Mutating a minibinder against an actinomycete DUF3151 protein

An arginine projected from a helix at the heart of the binding site, offering both a long hydrocarbon stem to pack against and a positive tip to pair with. It belonged to the target, a DUF3151 domain-containing protein from Actinomycetes. All structures and outcomes described here came from computational prediction, and none was measured in an experiment.

Target sequence: MLAEGALADDKTVTAYAYARTGYHRGLDQLRRHGWKGFGPVPYSHQPNRGFLRCVAALARAAAAIGETDEYGRCLDLLDDCDPAARPALGL

Starting minibinder, 94 residues: SEALRALEEALEALAEKFEDGKAGDREVAEHMFDFLLRIAEGSLRMPIPLLRKLSRIVREYIDRGLPPGAPRIDPRAVARALRELAEEARRMRQ

Folding the sequences together gives this model.
């Protein structure tokens, strides 16, 4: 009961922190390869999947901590990258 | 609690790194991500209300969600925001 609630909160915090770090590192990688912060990042291209999974994880973590603006921004980013990414990642 | 005191002390220590305004953008970002990793690894426990505020600090000062021109980070503003967060952790202990 209380222990399970605390563990869920701890996992949420852990998930957010890892997702935030992975998102930043993924952005750096994409920018190194010429991505301008917009335009296609196809999910079918295997090297992009790590970044897109991090954005999805960040969206889920943002929702879980009540950051609805960040959640919406992450979903918009996935759609801008590839409209197929949200369905493929369960969002 | 002991976890909130450790968190308060860690936030104050982080703010101190930026107080003189000399840290460059990369240095500020690296320290902030190192701090997030301490949270992720369980070395620091952070209540969700404080995590929301930390996420807003990261977005406001570190990550704009848009790439780039050079990131423009004001280390003193980050330090002030972190000290406000440390004070909130202290108030939650009481």
């Amino acid at each position: 009961m209380l222990a399970e609630g605390a563990l869920a909160d701890d996992k949420t915090v852990t998930a957010y922190a890892y997702a935030r770090t992975g998102y930043h590192r993924g952005l750096d990688q994409l920018r190194r390869h010429g991505w301008k912060g917009f335009g296609p990042v196809p999910y079918s291209h295997q090297p992009n999947r790590g970044f897109l999974r991090c954005v999805a994880a960040l969206a889920r973590a943002a929702a879980a901590i009540g950051e609805t603006d960040e959640y919406g921004r992450c979903l918009d980013l996935l759609d801008d990258c590839d409209p197929a990414a949200r369905p493929a990642l369960g969002l | 609690s002991e976890a909130l005191r450790a968190l308060e002390e860690a936030l104050e220590a982080l703010a101190e790194k930026f107080e003189d305004g000399k840290a460059g953008d990369r240095e500020v970002a690296e320290h902030m991500f190192d701090f997030l990793l301490r949270i992720a690894e369980g070395s620091l426990r952070m209540p969700i209300p404080l995590l929301r505020k930390l996420s807003r600090i990261v977005r406001e000062y570190i990550d704009r969600g848009l790439p780039p021109g050079a990131p423009r980070i004001d280390p003193r503003a980050v330090a002030r925001a972190l000290r406000e967060l440390a004070e909130e952790a202290r108030r939650m202990r009481q």

That arginine, target R20, lay against binder L36 and V58 and formed a salt bridge with binder D63. The binder's second helix ran along the target from T14 to H24, while its third helix covered target V13, Y16 and I65 and reached the acidic pair E67 and E70. Each step mutated the best design so far, called the baseline, and was judged against it.

Step 1. R52E, in the third helix, was predicted to be severely damaging. The arginine had hydrogen-bonded to the backbone of target I65 and rested against I65 and E67. The mutant could not be placed on the target with confidence, so its contacts were unknown. Repulsion between the new glutamate and target E67 was a plausible cause.

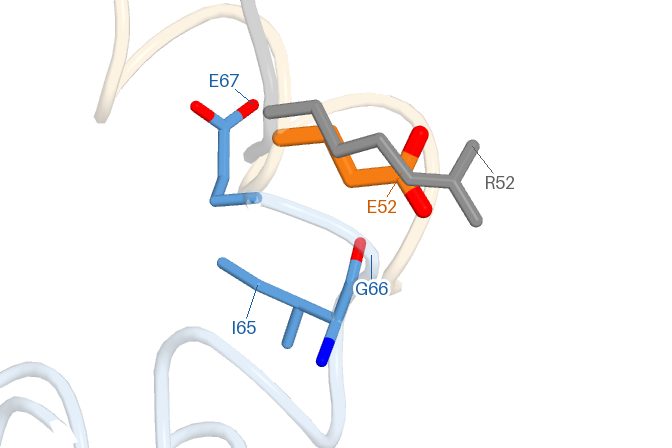
R52E near target I65, G66 and E67, with the old side chain in gray, the new one in orange and target residues in blue. Here and below, any dashes link polar atoms that lie close in one sampled model; the text follows the consensus of the predictions, so the two can differ.

Step 2. R52S was predicted to be tolerated, with no gain, and the baseline stood. Serine gave up the contacts with target I65 but touched E67 and hydrogen-bonded to it. Since a small neutral residue sufficed, the previous result probably reflected the added negative charge more than the missing arginine.

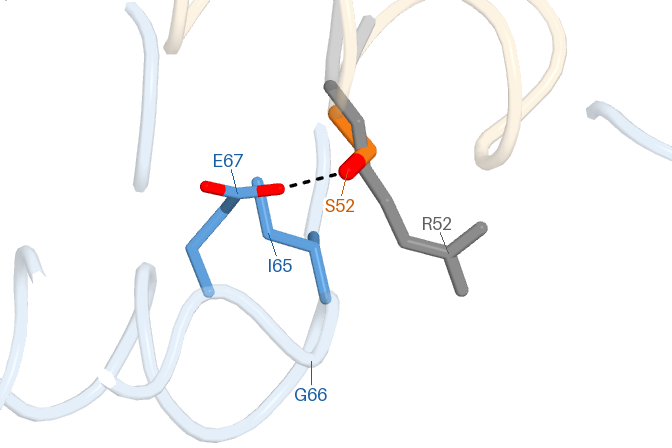
R52S beside target I65, G66 and E67.

Step 3. F33G, in the second helix, was disfavored by the calculation. The ring had lain against target H24, whereas glycine only grazed T21. New contacts elsewhere, including a salt bridge from binder R26 to target D28, did not compensate. Glycine may have cost both packing surface and helix stability.

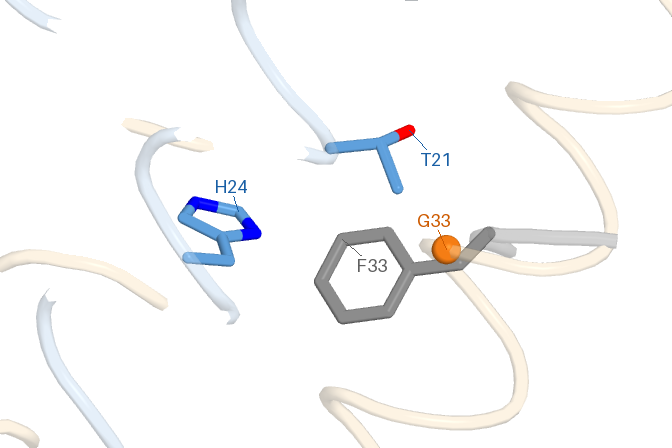
F33G with target T21 and H24.

Step 4. With G65P the modelled interface improved, and this design became the baseline. The glycine, near the end of the third helix, had made no lasting contact, and proline only brushed target R31. Binder F33, however, gained packing against target R20 and T21. The proline ring restricts the backbone, so the benefit may have come from a change in how the binder sat.

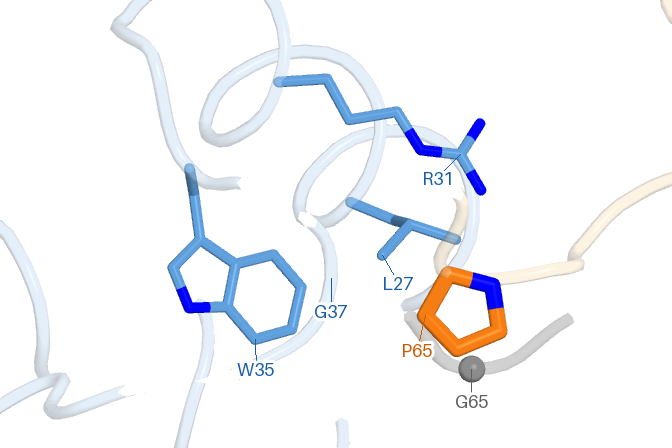
G65P with target L27, R31, W35 and G37, the old binder superimposed on the new pose.

Step 5. A40H was predicted to impair binding and was dropped. This second-helix alanine had packed against target Y18 and hydrogen-bonded through its own backbone to T14. Histidine touched both residues and bonded to the backbone of T14 instead. The contacts showed no obvious defect, although the larger ring may have fitted poorly where the helices came close.

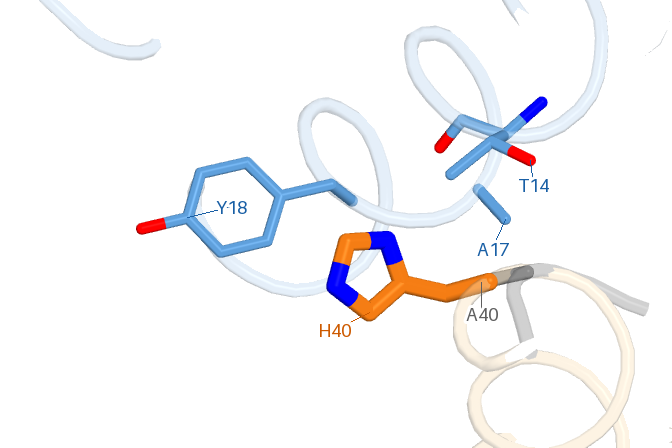
A40H facing target T14, A17 and Y18.

Step 6. R59L gave what was expected to be a weaker binder. From the third helix, the arginine had formed salt bridges with target E67 and E70, despite lying near the positive R73. Leucine touched only R73. Pairing with the acidic patch was apparently worth more than relief from the nearby like charge, and arginine stayed.

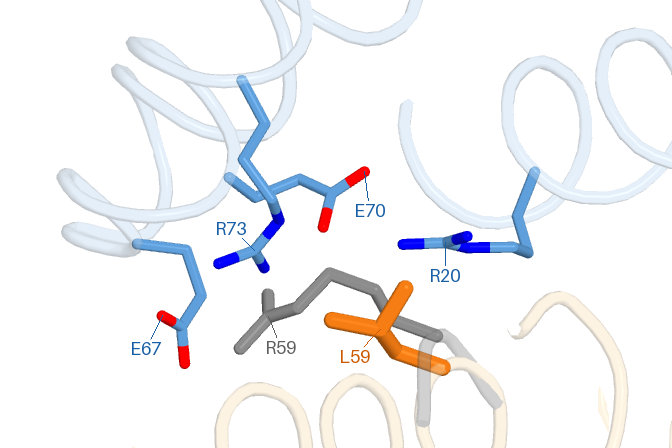
R59L among target R20, E67, E70 and R73.

Step 7. R52K left the modelled interface about as good as before and was not adopted. Lysine kept the packing against target I65 and E67 but lacked the backbone hydrogen bond, and binder L51 lost touch with I65. As with serine, that hydrogen bond appeared dispensable.

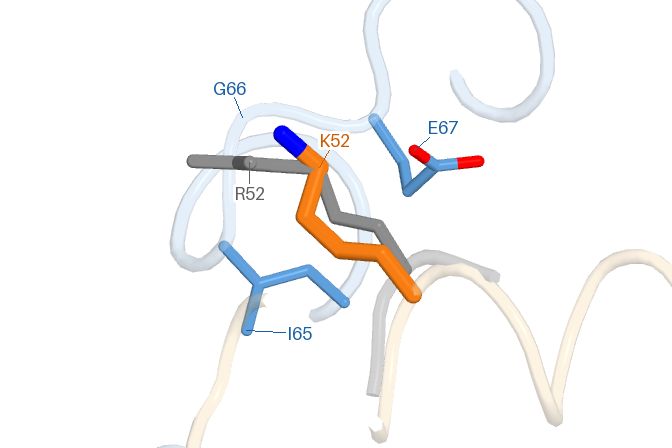
R52K next to target I65, G66 and E67.

Step 8. F33N and L36W, made together in the second helix, were predicted to be advantageous, and both were carried forward. Tryptophan kept the leucine's contacts with target A17 and R20 and extended to Y16. Asparagine only skimmed target T21, H24 and R25, where phenylalanine had packed against R20, T21 and H24. Some contacts elsewhere also disappeared, including that of binder V58 with target R20. The broad indole ring was an attractive explanation for the gain, but neither mutation was tested alone.

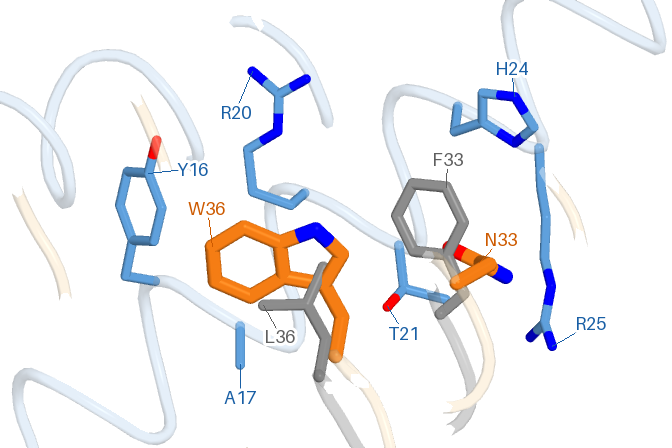
L36W and F33N along target Y16, A17, R20, T21, H24 and R25.

Step 9. When E41V and D63E were combined, the modelled interface deteriorated. Binder position 41 made only glancing contact with target Y18 before and after. The longer glutamate at 63 preserved the salt bridge to target R20 and added packing and a hydrogen bond to H24. Elsewhere, binder R52 gained a salt bridge with target E67, while binder R59 approached the like-charged target R20. These mixed changes did not clearly explain the loss, and neither mutation could be blamed individually.

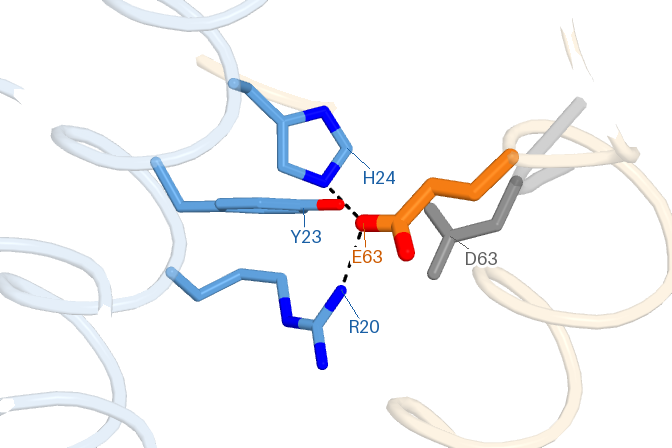
D63E with target R20, Y23 and H24.

Step 10. The pair N33R and L66A was predicted to be neutral, so the baseline remained. The light contacts of binder N33 vanished, as did the packing of binder L66 against target R31, and neither replacement engaged the target steadily. Both positions seemed to contribute little in this design.

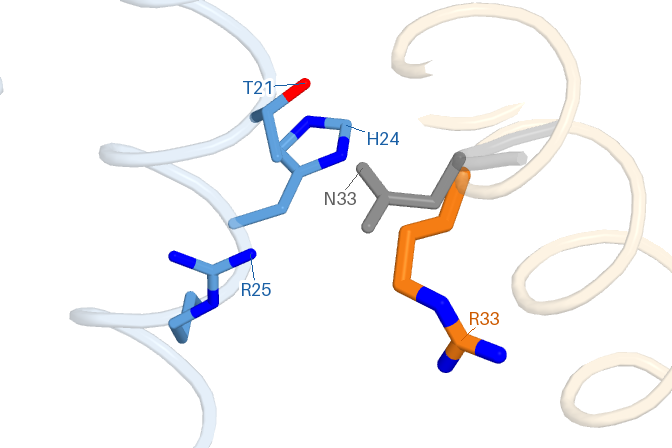
N33R near target T21, H24 and R25.

Step 11. E41D made no appreciable difference to predicted binding and was set aside. The shorter acid lost a faint contact with target Y18, while binder L37 gained packing on that ring. This was consistent with position 41 lying at the margin of the interface.

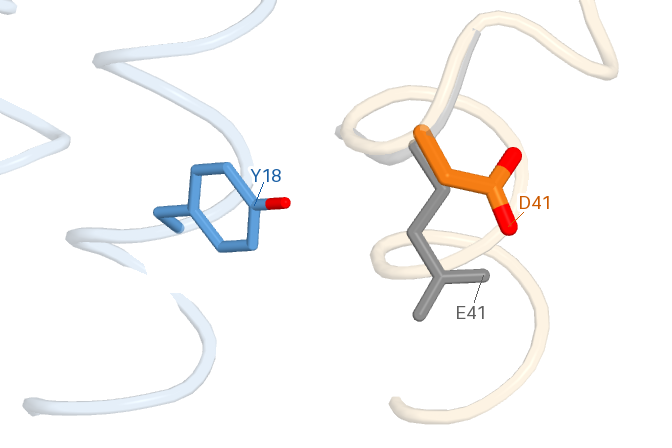
E41D beside target Y18.

Step 12. The calculation neither favored nor disfavored N33L. Leucine packed against target T21, H24 and R25, which asparagine had merely brushed, and binder D63 regained contact with H24. Binder R59 also drew near target R20, a possible offsetting repulsion. Fuller packing did not amount to a better design, and asparagine was retained.

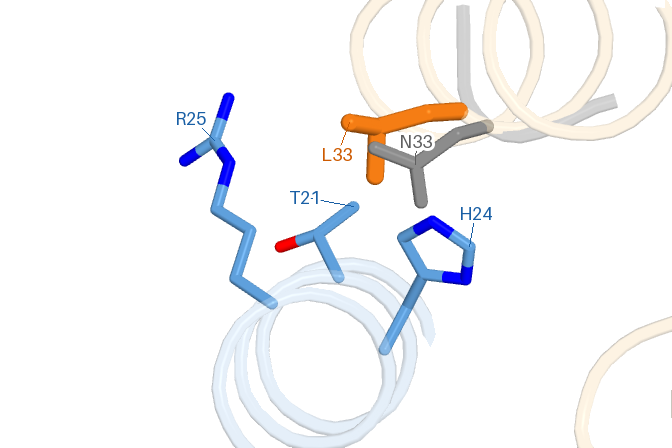
N33L with target T21, H24 and R25.

Step 13. L37A, in the second helix, was predicted to be tolerated but did not replace the baseline. Leucine had rested on target T21, which alanine scarcely reached. Removing most of a side chain tests what it contributes, and this one evidently supplied little.

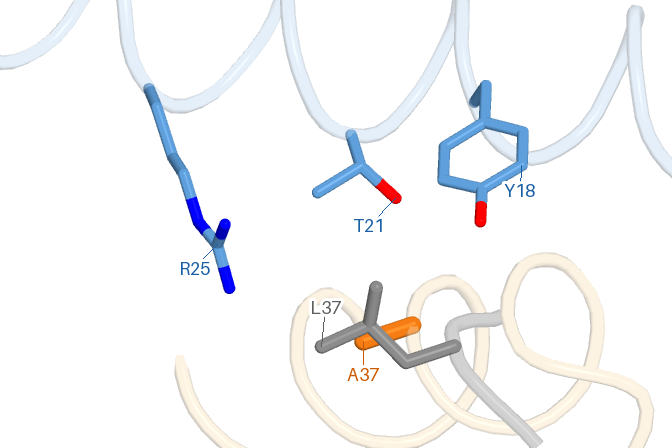
L37A opposite target Y18, T21 and R25.

Step 14. P67G was predicted to improve binding and entered the baseline. The proline, in the loop after the third helix, had no persistent contact, while glycine lightly touched target K36 and F38. Such faint contacts hardly explained the gain. A more flexible backbone may have let the binder's loop settle against the target's loop.

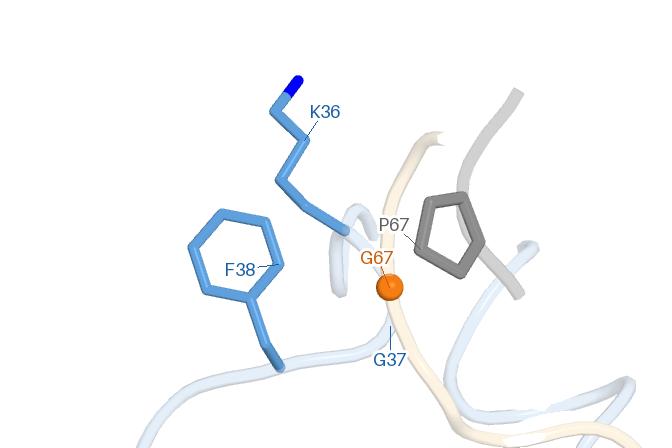
P67G near target K36, G37 and F38.

Step 15. L66A, now made alone, left predicted binding essentially unchanged and was not kept. In this baseline the leucine lay against target G37, and alanine met R31 instead. Binder R26 also moved near the like-charged target R32. As in step 10, the end of the third helix did not seem to need a large side chain.

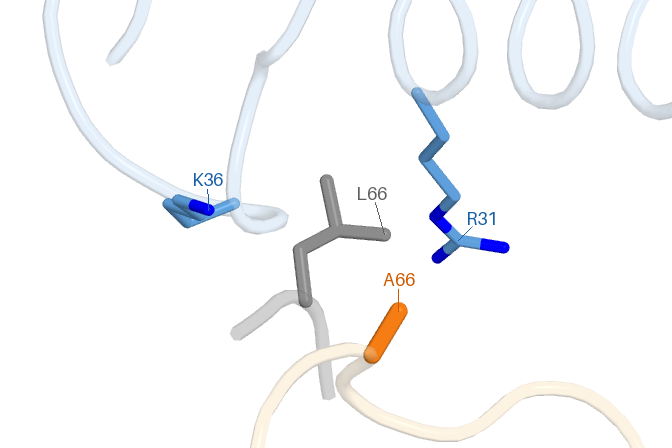
L66A with target R31 and K36, the old binder overlaid on the new pose.

Step 16. L51I was predicted to be damaging. The leucine, in the third helix, had fitted against a hydrophobic patch formed by target V13, Y16 and I65. Isoleucine kept V13 and Y16 but lost I65, and new polar contacts with target D28 and H24 did not make up the difference. Because the same I65 contact had been lost harmlessly in step 7, the cause may have been a broader mismatch of shape, as isoleucine branches closer to the backbone.

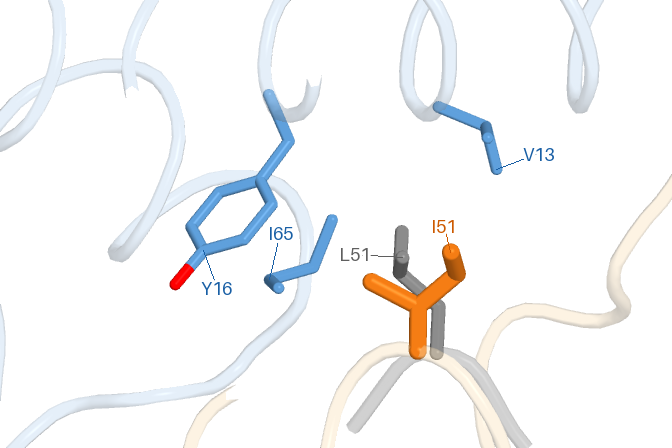
L51I at target V13, Y16 and I65.

Step 17. A29L yielded what was expected to be a stronger binder, which became the baseline. Alanine had made no stable contact from this second-helix position, but leucine reached target H24. Binder R26 also gained packing and a salt bridge with target D28, though it approached R32, and binder S55 lost hydrogen bonds to target Y16 and E70. The larger nonpolar side chain probably helped by extending the packed surface along the helix.

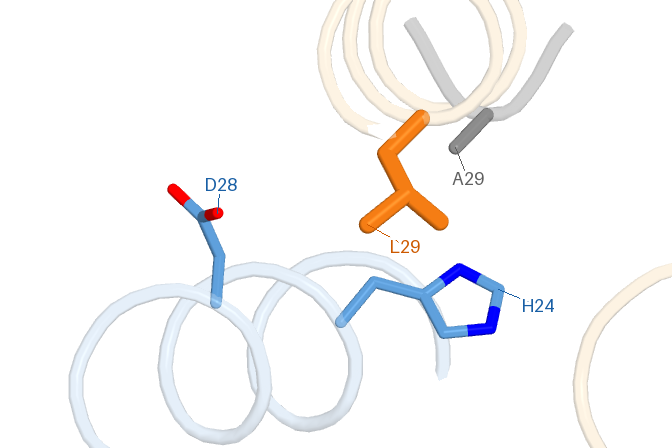
A29L with target H24 and D28.

Step 18. With D25N the modelled interface held level, and the baseline was unchanged. The aspartate had formed a salt bridge with target R31, whereas the neutral amide found no steady partner. Packing of binder R26 on target D28 and of binder L66 on target L27 also lapsed. This peripheral salt bridge apparently added little, perhaps because water competes well for exposed charges.

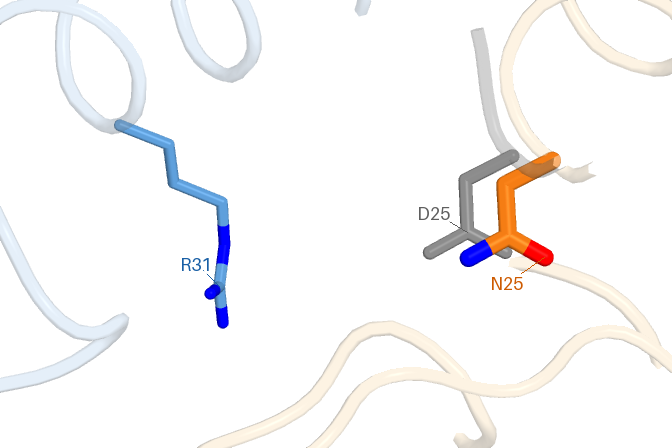
D25N beside target R31.

Step 19. R59F together with L66F was disfavored by the calculation, and both were discarded. Phenylalanine at 59 gave up the salt bridge to target E67 and the packing on E70, touching R73 instead. Phenylalanine at 66 kept target L27 and added R31, and binder S55 recovered its hydrogen bonds. The resemblance to step 6 pointed to the lost arginine, although a cost from L66F could not be excluded.

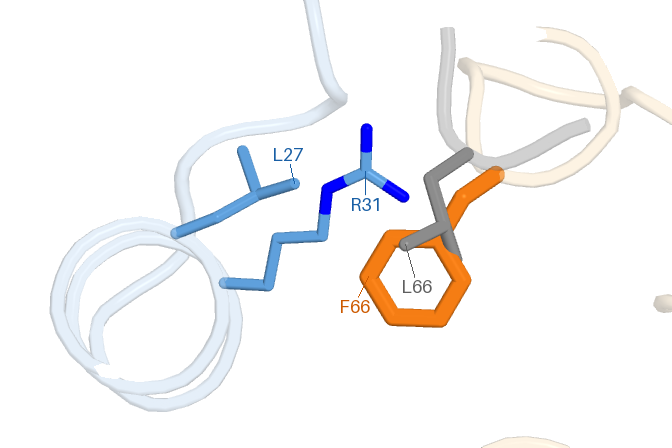
L66F with target L27 and R31.

The best design was the baseline established in step 17, carrying A29L, F33N, L36W, G65P and P67G. The calculation favored it by a large margin over the starting design, and its interface was predicted with confidence.

Final sequence: SEALRALEEALEALAEKFEDGKAGDREVLEHMNDFWLRIAEGSLRMPIPLLRKLSRIVREYIDRPLGPGAPRIDPRAVARALRELAEEARRMRQ

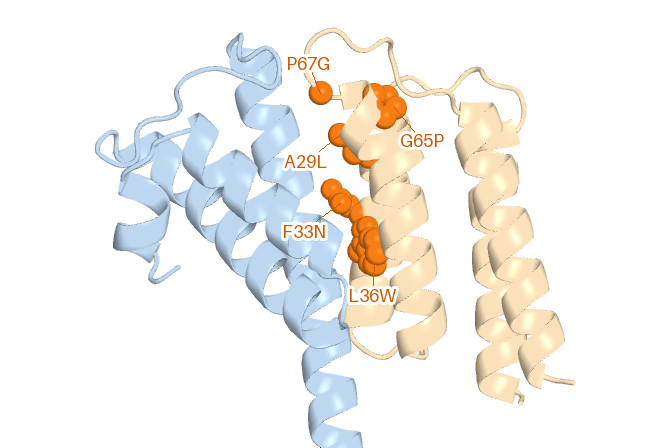
The whole final complex, with the target in pale blue, the binder in pale orange and side chains that differ from the start as orange spheres.

Taken together, the predictions favored a binder that laid nonpolar side chains along the target helix from V13 to H24. Leucine at binder position 51 suited the patch of target V13, Y16 and I65, a small alanine at 40 suited target Y18, and leucine at 29 covered target H24. Tryptophan at 36 spanned target Y16, A17 and R20, though its advantage was seen only jointly with asparagine at 33. Near the target's K36 to F38 loop, proline at binder position 65 and glycine at 67 were preferred, probably for their effects on the backbone.

Among the charges, the predictions favored arginine at binder position 59, facing target E67 and E70. Binder D63 paired with target R20 in both the first and final designs, although its charge was never removed to test its worth. Binder positions 25, 37, 41 and 66 accepted substitution, as did 33 once W36 was present, and 52 accepted serine or lysine. The changes to avoid, according to the calculation, were glutamate at 52 above all, then a hydrophobic residue at 59, isoleucine at 51, histidine at 40, glycine at 33, and E41V combined with D63E.